The target was steroid Delta-isomerase: MSAQTPERLCTLFTECFGAGDLDALVALYEDQAVLLPQPGHMARGRVAIRASLAAFLAMKGSFRMSPPRVIQGDGIALLFADWTLDAVGPDGSSINLAGQTTDVARRQPDGRWLYAIDSPFGVAGIG

The starting antibody Fv, with heavy (HC) and light (LC) chains each numbered sequentially, was: VH: QVQLVQSGAEVKKPGSSVKVSCKASGGTFLVYPVSWVRQAPGQGLEYLGYILALLGIKRYNQKFKGRVTITADKSTSTAYMELSSLRSEDTAVYYCAREDVDIKTDEIKEYWGQGTMVTVSS VL: DVVMTQSPLSLPVTLGQPASISCRSSQSLLHSNGKTYLYWFQQRPGQSPRRLIYKVSDRYSGVPDRFSGSGSGTDFTLKISRVEAEDVGVYYCMQHLNGRSTFGQGTKLEIK

Co-folded model of the target and the binder:
Amino acid sequence: MSAQTPERLCTLFTECFGAGDLDALVALYEDQAVLLPQPGHMARGRVAIRASLAAFLAMKGSFRMSPPRVIQGDGIALLFADWTLDAVGPDGSSINLAGQTTDVARRQPDGRWLYAIDSPFGVAGIG
Amino acid sequence: QVQLVQSGAEVKKPGSSVKVSCKASGGTFLVYPVSWVRQAPGQGLEYLGYILALLGIKRYNQKFKGRVTITADKSTSTAYMELSSLRSEDTAVYYCAREDVDIKTDEIKEYWGQGTMVTVSS
Amino acid sequence: DVVMTQSPLSLPVTLGQPASISCRSSQSLLHSNGKTYLYWFQQRPGQSPRRLIYKVSDRYSGVPDRFSGSGSGTDFTLKISRVEAEDVGVYYCMQHLNGRSTFGQGTKLEIK
């Protein structure tokens, strides 16, 4: 599946995350994309992004994301969405992550859209 | 396979601190939580807390709140447990442990360090 | 804190016979998500602890199927259907609830 709109990219992310499909999730990112998996931490490139996504998936939590608000320019888009991830840690305690992601998506030469920047905690995640 | 190698035994005075390290081989250290458990001589096991380093998540057993600090260094694949304000009852073997979850199968594999003896005496 | 009480504390068993270890908690271990975080550990002489069972009845990878866990609420049981020589050691139950993990006192299993 490929995203033909910026909004579809968010839908595909949620579906791939729910399926635990790490390969499909990584494929939603540009080769040199950036993901900020926690405040003050940057994962650059698909290898680092894969490790971060694997950590989120290994929590085996319930992930939900709102439909995005989109500001679309020519071949580039800003995406804003609210998300939650509710899981249980190895000690049985609740882990409840939430944020408002601020993402940049870019249209590729073949017409599909990929994440260029994924900041799950928005401005607060920049540090 | 995965090995967890801990730092060596330590003898400490009451009121001081100890920092035990746990180095992982195999390159997946940051993805899975690392837990800390201790066992006093002739006693049962006691859980201290865990860290999921890549996501910045830490949880502590409330019994040790304020005295235990768990950290990690991704560049060296090493987790650390520091226990402050040491008392004689903190004399124990301290273990690190890791649970690897297979995302596809939900199987859990576990790995333990060899243990680090910490002796607190005057 | 949740107190975990095991019985018996010493369990001599004949090879090939079943063994049963009880664990009782001072309060219900049912988490708000509907699951019960009760674990069983084995510690063979001179070795690091090994996890056997999580969430009451699920076996960790590599744990023989002669080990089974059961129970609910405050009462839990670890059973070994046929004790083998390698099963000698101390067995602990442990609870994780509200970020406060506690272990039982241990049950020493030994061969008669």
């Amino acid at each position: 599946m490929s995203a033909q709109t910026p909004e579809r990219l968010c839908t595909l992310f949620t579906e791939c995350f729910g399926a635990g499909d790490l390969d499909a999730l990584v494929a939603l990112y540009e080769d040199q994309a950036v993901l900020l998996p926690q405040p003050g931490h940057m994962a650059r490139g698909r290898v680092a992004i894969r490790a971060s996504l694997a950590a989120f998936l290994a929590m085996k939590g319930s992930f939900r994301m709102s439909p995005p608000r989109v500001i679309q320019g020519d071949g580039i888009a800003l995406l804003f969405a609210d998300w939650t991830l509710d899981a249980v840690g190895p000690d049985g305690s609740s882990i409840n992550l939430a944020g408002q992601t601020t993402d940049v998506a870019r249209r590729q030469p073949d017409g599909r859209w990929l994440y260029a920047i994924d900041s799950p905690f928005g401005v607060a995640g920049i540090g | 396979q995965v090995q967890l190698v801990q730092s060596g035994a330590e003898v400490k005075k009451p009121g001081s601190s100890v920092k035990v390290s746990c180095k992982a081989s195999g390159g997946t250290f940051l993805v899975y939580p690392v837990s800390w458990v201790r066992q006093a001589p002739g006693q049962g096991l006691e859980y201290l807390g865990y860290i999921l380093a890549l996501l910045g998540i830490k949880r502590y057993n409330q019994k040790f709140k304020g005295r235990v600090t768990i950290t990690a260094d991704k560049s060296t694949s090493t987790a650390y447990m520091e226990l402050s304000s040491l008392r004689s009852e903190d004399t124990a073997v301290y273990y690190c442990a890791r649970e690897d979850v297979d995302i596809k199968t939900d199987e859990i594999k576990e790995y333990w360090g060899q243990g680090t003896m910490v002796t607190v005496s005057s | 804190d949740v107190v975990m009480t095991q019985s018996p504390l010493s369990l001599p068993v004949t090879l090939g016979q079943p063994a049963s270890i009880s664990c009782r908690s001072s309060q219900s271990l049912l988490h708000s998500n509907g699951k019960t975080y009760l674990y069983w550990f084995q510690q063979r002489p001179g070795q690091s602890p090994r996890r056997l069972i999580y969430k009451v009845s699920d076996r960790y990878s590599g744990v023989p199927d002669r080990f089974s866990g059961s129970g609910s609420g405050t009462d839990f049981t670890l059973k070994i259907s046929r004790v083998e020589a390698e099963d000698v050691g101390v067995y602990y139950c442990m609870q994780h609830l509200n970020g406060r993990s506690t272990f039982g006192q241990g049950t020493k299993l030994e061969i008669k």

All structures and binding outcomes were computed, and none was tested by experiment.

## Candidate 1: HC Leu54

With tryptophan in place of HC Leu54, in CDR-H2, the binder lost much of its predicted affinity. Leucine had rested against target Ala51, Ser52 and Ala55. Tryptophan left Ala51 and reached target Pro37 and Phe56, while a backbone hydrogen bond to target Gln38 moved from HC Ala53 to HC Leu55. The bulky ring probably displaced the loop.

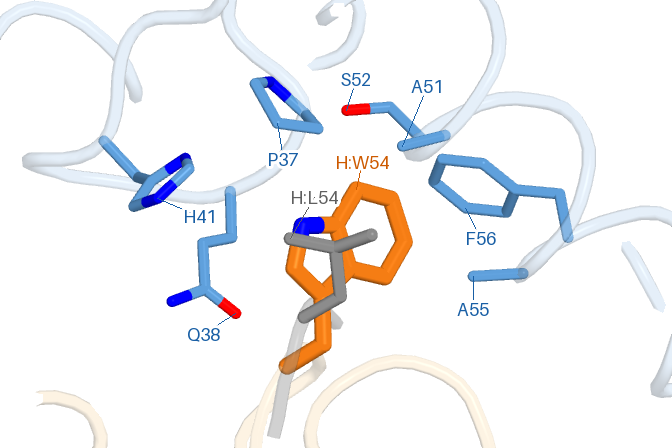
Tryptophan (orange) in place of HC Leu54 (gray), with target residues including Gln38, Ala51 and Phe56 in blue. The close-ups each come from a single predicted structure, whose polar contacts are dashed; the discussion ignores those that don't recur across predictions.

## Candidate 2: HC Pro33

With methionine in place of HC Pro33, in CDR-H1, the modeled complex was less stable. Both residues touched target Pro90, but hydrogen bonds from HC Ile103 to target Lys60 and from LC His96 to target Asp91 disappeared. Proline's rigidity may have kept the surrounding interface aligned.

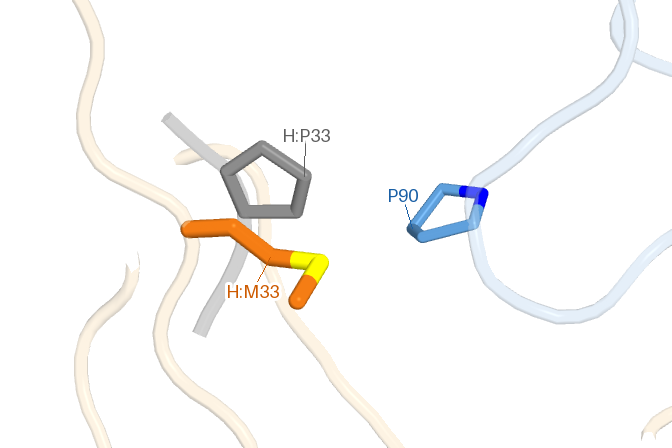
Methionine in place of HC Pro33, with target Pro90.

## Candidate 3: HC Tyr32

Histidine in place of HC Tyr32, in CDR-H1, was predicted to perform like the running best, and tyrosine stayed. Tyrosine had leaned on target Ala58, which the smaller ring only grazed, suggesting that this contact contributed little.

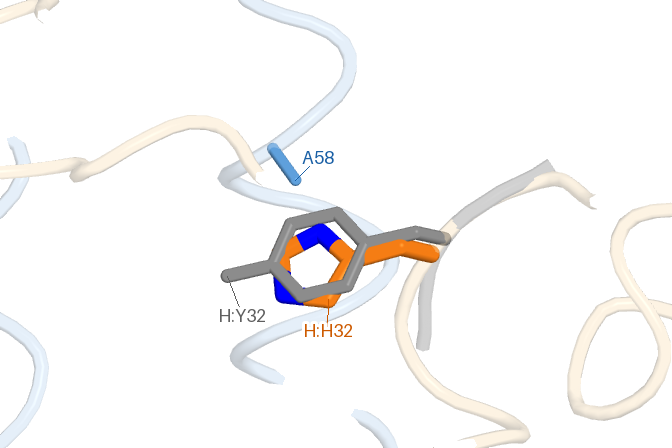
Histidine in place of HC Tyr32, with target Ala58.

## Candidate 4: HC Ile103

Leucine in place of HC Ile103, within CDR-H3, favored predicted binding and entered the running best. Leucine kept target Ala54 and Leu57 and added Leu22 and Ala58, giving up Gly20 and a backbone hydrogen bond to Lys60. Branching farther from the backbone apparently fitted this nonpolar, helical patch well enough to outweigh the lost bond.

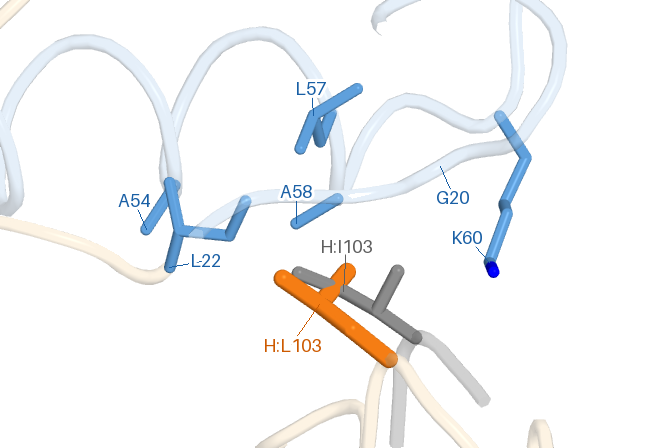
Leucine in place of HC Ile103, with target Gly20, Leu22, Ala54, Leu57, Ala58 and Lys60.

## Candidate 5: LC Gly99

Asparagine in place of LC Gly99, in CDR-L3, gave computed binding indistinguishable from the running best and was not kept. Glycine had skimmed target Asp91 and Ser93; asparagine was similarly peripheral, beside Ser93 and Ser94. A new hydrogen bond from HC Tyr50 to target Ser93 brought no evident net benefit.

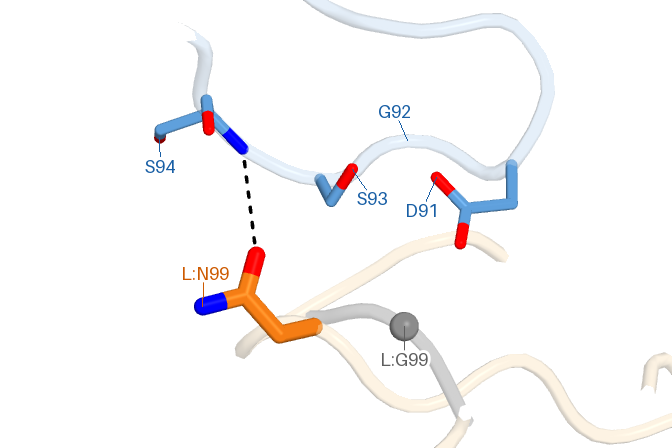
Asparagine in place of LC Gly99, with target Asp91 through Ser94.

## Candidate 6: HC Gly56

Against the running best, alanine in place of HC Gly56, in CDR-H2, lost heavily on predicted affinity. Alanine pressed against target Gln38, which glycine had only brushed, and LC His96 lost its hydrogen bond to the backbone of target Pro90. The loop may have needed a backbone shape that glycine adopts most easily.

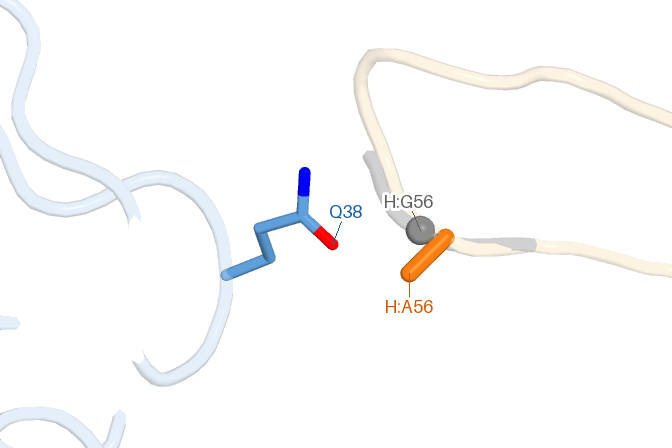
Alanine in place of HC Gly56, with target Gln38.

## Candidate 7: LC His96

With tyrosine in place of LC His96, in CDR-L3, the binder kept its predicted affinity, and the swap was set aside. Both rings lay against target Asp91 and Gly92. Tyrosine exchanged histidine's packing and hydrogen bond at target Pro90 for contact with Ser93, seemingly an even trade.

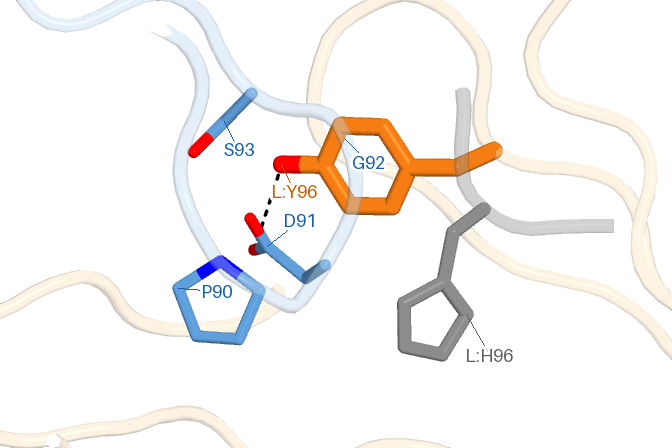
Tyrosine in place of LC His96, with target Pro90 through Ser93.

## Candidate 8: HC Ile57

With leucine in place of HC Ile57, in CDR-H2, the complex was predicted to be less stable. The side chain retained target Leu97 but shifted from Ile95 to Met59, and LC His96 lost its hydrogen bond to target Pro90. Isoleucine's shape probably matched the target's hydrophobic strand better.

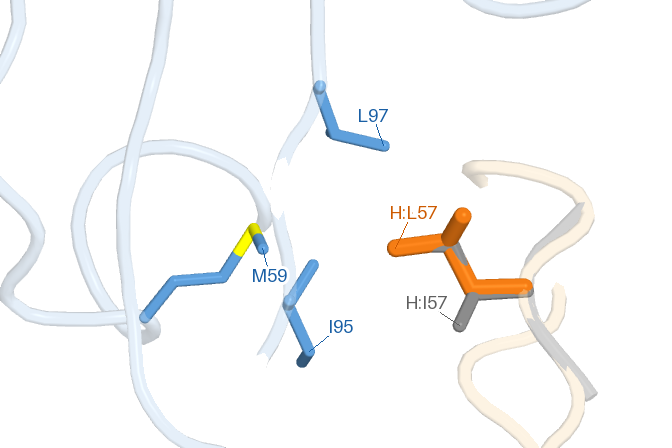
Leucine in place of HC Ile57, with target Met59, Ile95 and Leu97.

## Candidate 9: HC Leu103

Proline in place of HC Leu103 underperformed the running best in the predictions. It restored the backbone hydrogen bond to target Lys60 and still met Leu57, but let go of Leu22, Ala54 and Ala58. As with isoleucine, that bond seemed worth less than leucine's nonpolar reach.

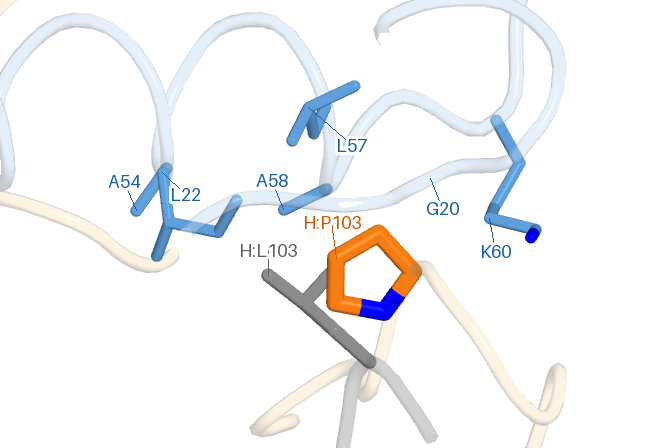
Proline in place of HC Leu103, with target Leu22, Ala54, Leu57, Ala58 and Lys60.

## Candidate 10: LC His31

Arginine in place of LC His31, within CDR-L1, favored modeled binding and was carried forward. Histidine had hardly reached target Val88, Gly92 and Ser94, whereas arginine hydrogen-bonded to the Gly92 backbone. HC Tyr50 also engaged target Ser93 and Ile95, and HC Glu99 met target Pro90, although LC His96 lost its bond there. The longer hydrogen-bond donor plausibly helped seat this target segment.

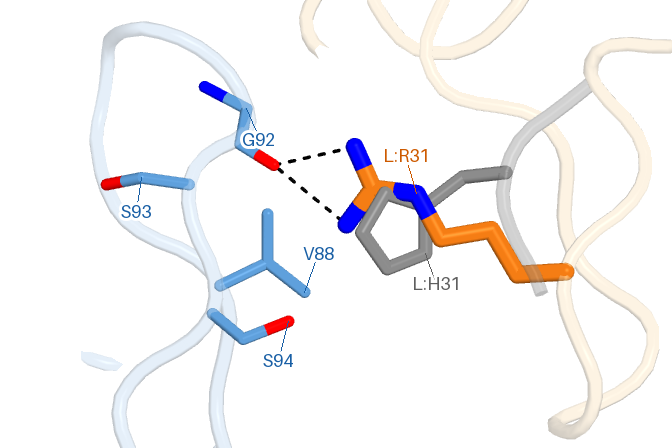
Arginine in place of LC His31, with target Val88, Gly92, Ser93 and Ser94.

## Candidate 11: HC Tyr50

Set against the running best, valine in place of HC Tyr50, in CDR-H2, gave far inferior predicted binding. Tyrosine had covered target Gly89, Pro90, Asp91 and Ile95 and hydrogen-bonded to Ser93. The variant could not be placed reliably, so its contacts were unknown, but a short side chain without a ring or hydroxyl was unlikely to do both jobs.

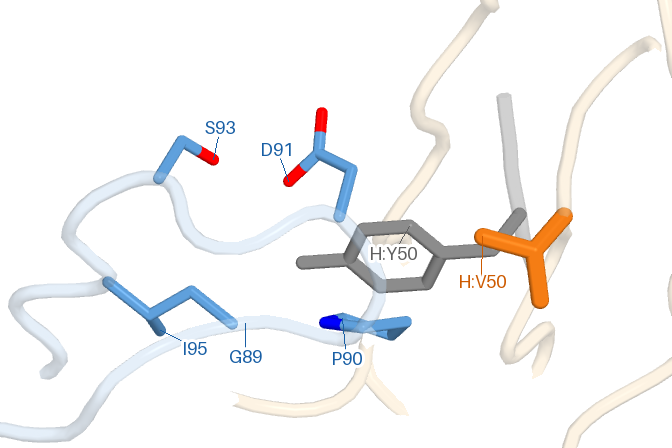
Valine in place of HC Tyr50, with target Gly89, Pro90, Asp91, Ser93 and Ile95.

## Candidate 12: HC Tyr32

Arginine in place of HC Tyr32 lost to the running best on computed affinity. It made fuller contact with target Ala58, which tyrosine by then only grazed, so the contacts did not explain the loss. Since histidine had been tolerated, the site may have preferred a largely uncharged ring to a flexible cation.

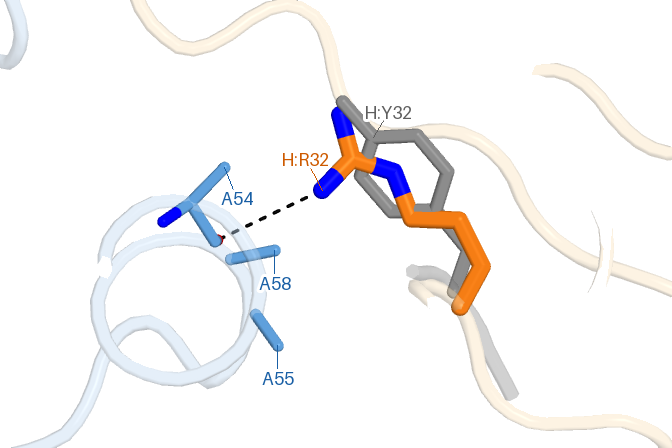
Arginine in place of HC Tyr32, with target Ala54, Ala55 and Ala58.

## Candidate 13: LC Arg31

The variant with serine in place of LC Arg31 lost predicted affinity. Serine made no lasting target contact, forfeiting the bond to Gly92. HC Ile57 also parted from target Ile95, and HC Glu99 from target Pro90. New hydrogen bonds from LC His96 to the target backbone did not compensate, again suggesting that arginine's reach mattered.

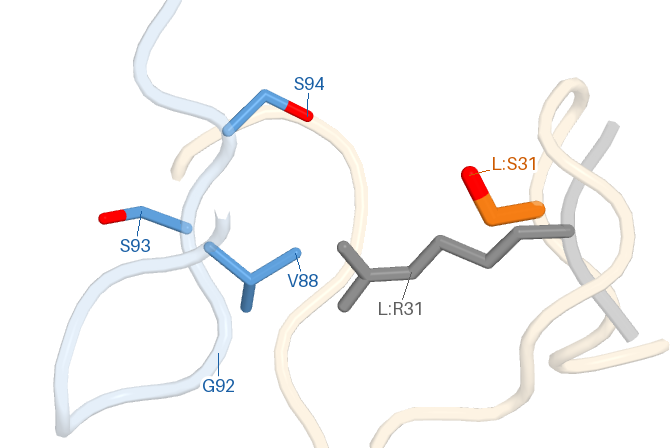
Serine in place of LC Arg31, with target Val88, Gly92, Ser93 and Ser94.

## Candidate 14: HC Gly56

With valine in place of HC Gly56, the computed complex was less stable. Valine lay against target Gln38 and His41, but the backbone hydrogen bonds from HC Ala53 and HC Leu54 to Gln38 gave way to one from HC Leu55. As with alanine, added contact probably came at the expense of the loop's preferred shape.

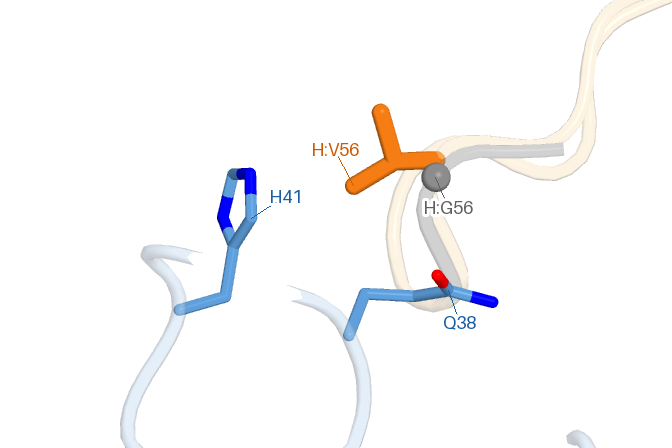
Valine in place of HC Gly56, with target Gln38 and His41.

## Candidate 15: HC Arg59

Aspartate in place of HC Arg59, in CDR-H2, was predicted to underperform the running best by a wide margin. Arginine had hydrogen-bonded to the backbone of target Ser94. Aspartate bonded to target Ser93 instead, but brought a negative charge near target Asp91. Repulsion likely compounded the loss of the original bond.

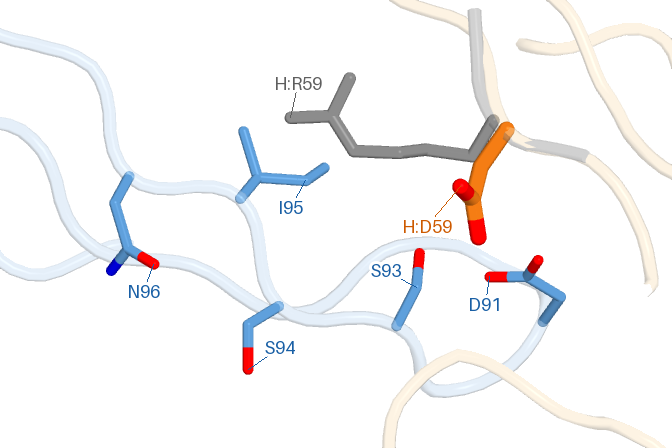
Aspartate in place of HC Arg59, with target Asp91 and Ser93 through Asn96.

## Candidate 16: HC Leu30

Glycine in place of HC Leu30, within CDR-H1, favored predicted binding and was kept. Leucine had made no consistent contact, and glycine only brushed target Ala55, so direct contacts explained little. Greater backbone freedom may have helped the loop settle against the target helix.

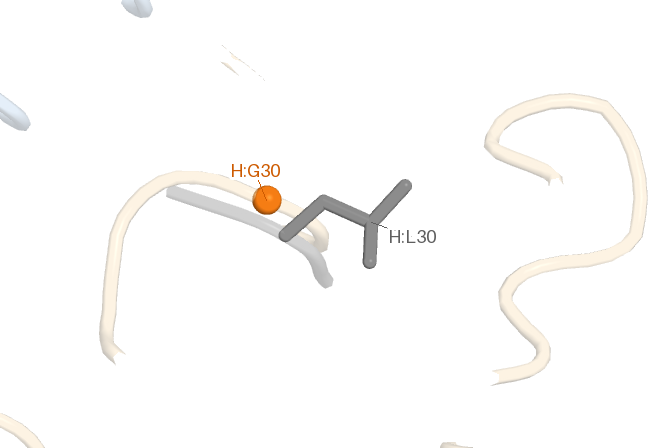
Glycine in place of HC Leu30, with no target residue near enough to be drawn.

## The resulting design

Candidate 16 was the overall best, with far better predicted binding than the start. It combined leucine in place of HC Ile103, arginine in place of LC His31 and glycine in place of HC Leu30.

Its sequence was: VH: QVQLVQSGAEVKKPGSSVKVSCKASGGTFGVYPVSWVRQAPGQGLEYLGYILALLGIKRYNQKFKGRVTITADKSTSTAYMELSSLRSEDTAVYYCAREDVDLKTDEIKEYWGQGTMVTVSS VL: DVVMTQSPLSLPVTLGQPASISCRSSQSLLRSNGKTYLYWFQQRPGQSPRRLIYKVSDRYSGVPDRFSGSGSGTDFTLKISRVEAEDVGVYYCMQHLNGRSTFGQGTKLEIK

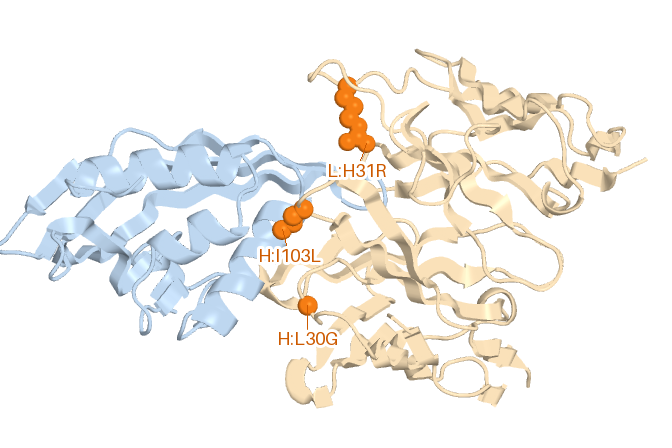
The final complex, with the target pale blue, the binder pale orange and the side chains changed from the start as orange spheres.

## What the predictions favored

On the target's helical surface, the predictions favored closely fitted nonpolar side chains: leucine at HC 103 against target Leu22, Ala54, Leu57 and Ala58, and leucine over tryptophan at HC 54. Isoleucine at HC 57 suited the strand bearing target Ile95 and Leu97.

Around target Pro90 to Ser94, they favored tyrosine at HC 50, which both packed and hydrogen-bonded, and arginines at LC 31 and HC 59, long enough to bond to the target backbone. Glycine at HC 30 and HC 56 and proline at HC 33 were preferred, probably for loop shape. HC 32 and LC 96 each tolerated another aromatic ring, and LC 99 accepted asparagine.

The predictions argued against extra bulk at HC 54 or HC 56, short replacements at HC 50, HC 103 or LC 31, arginine at HC 32, and negative charge at HC 59 beside target Asp91.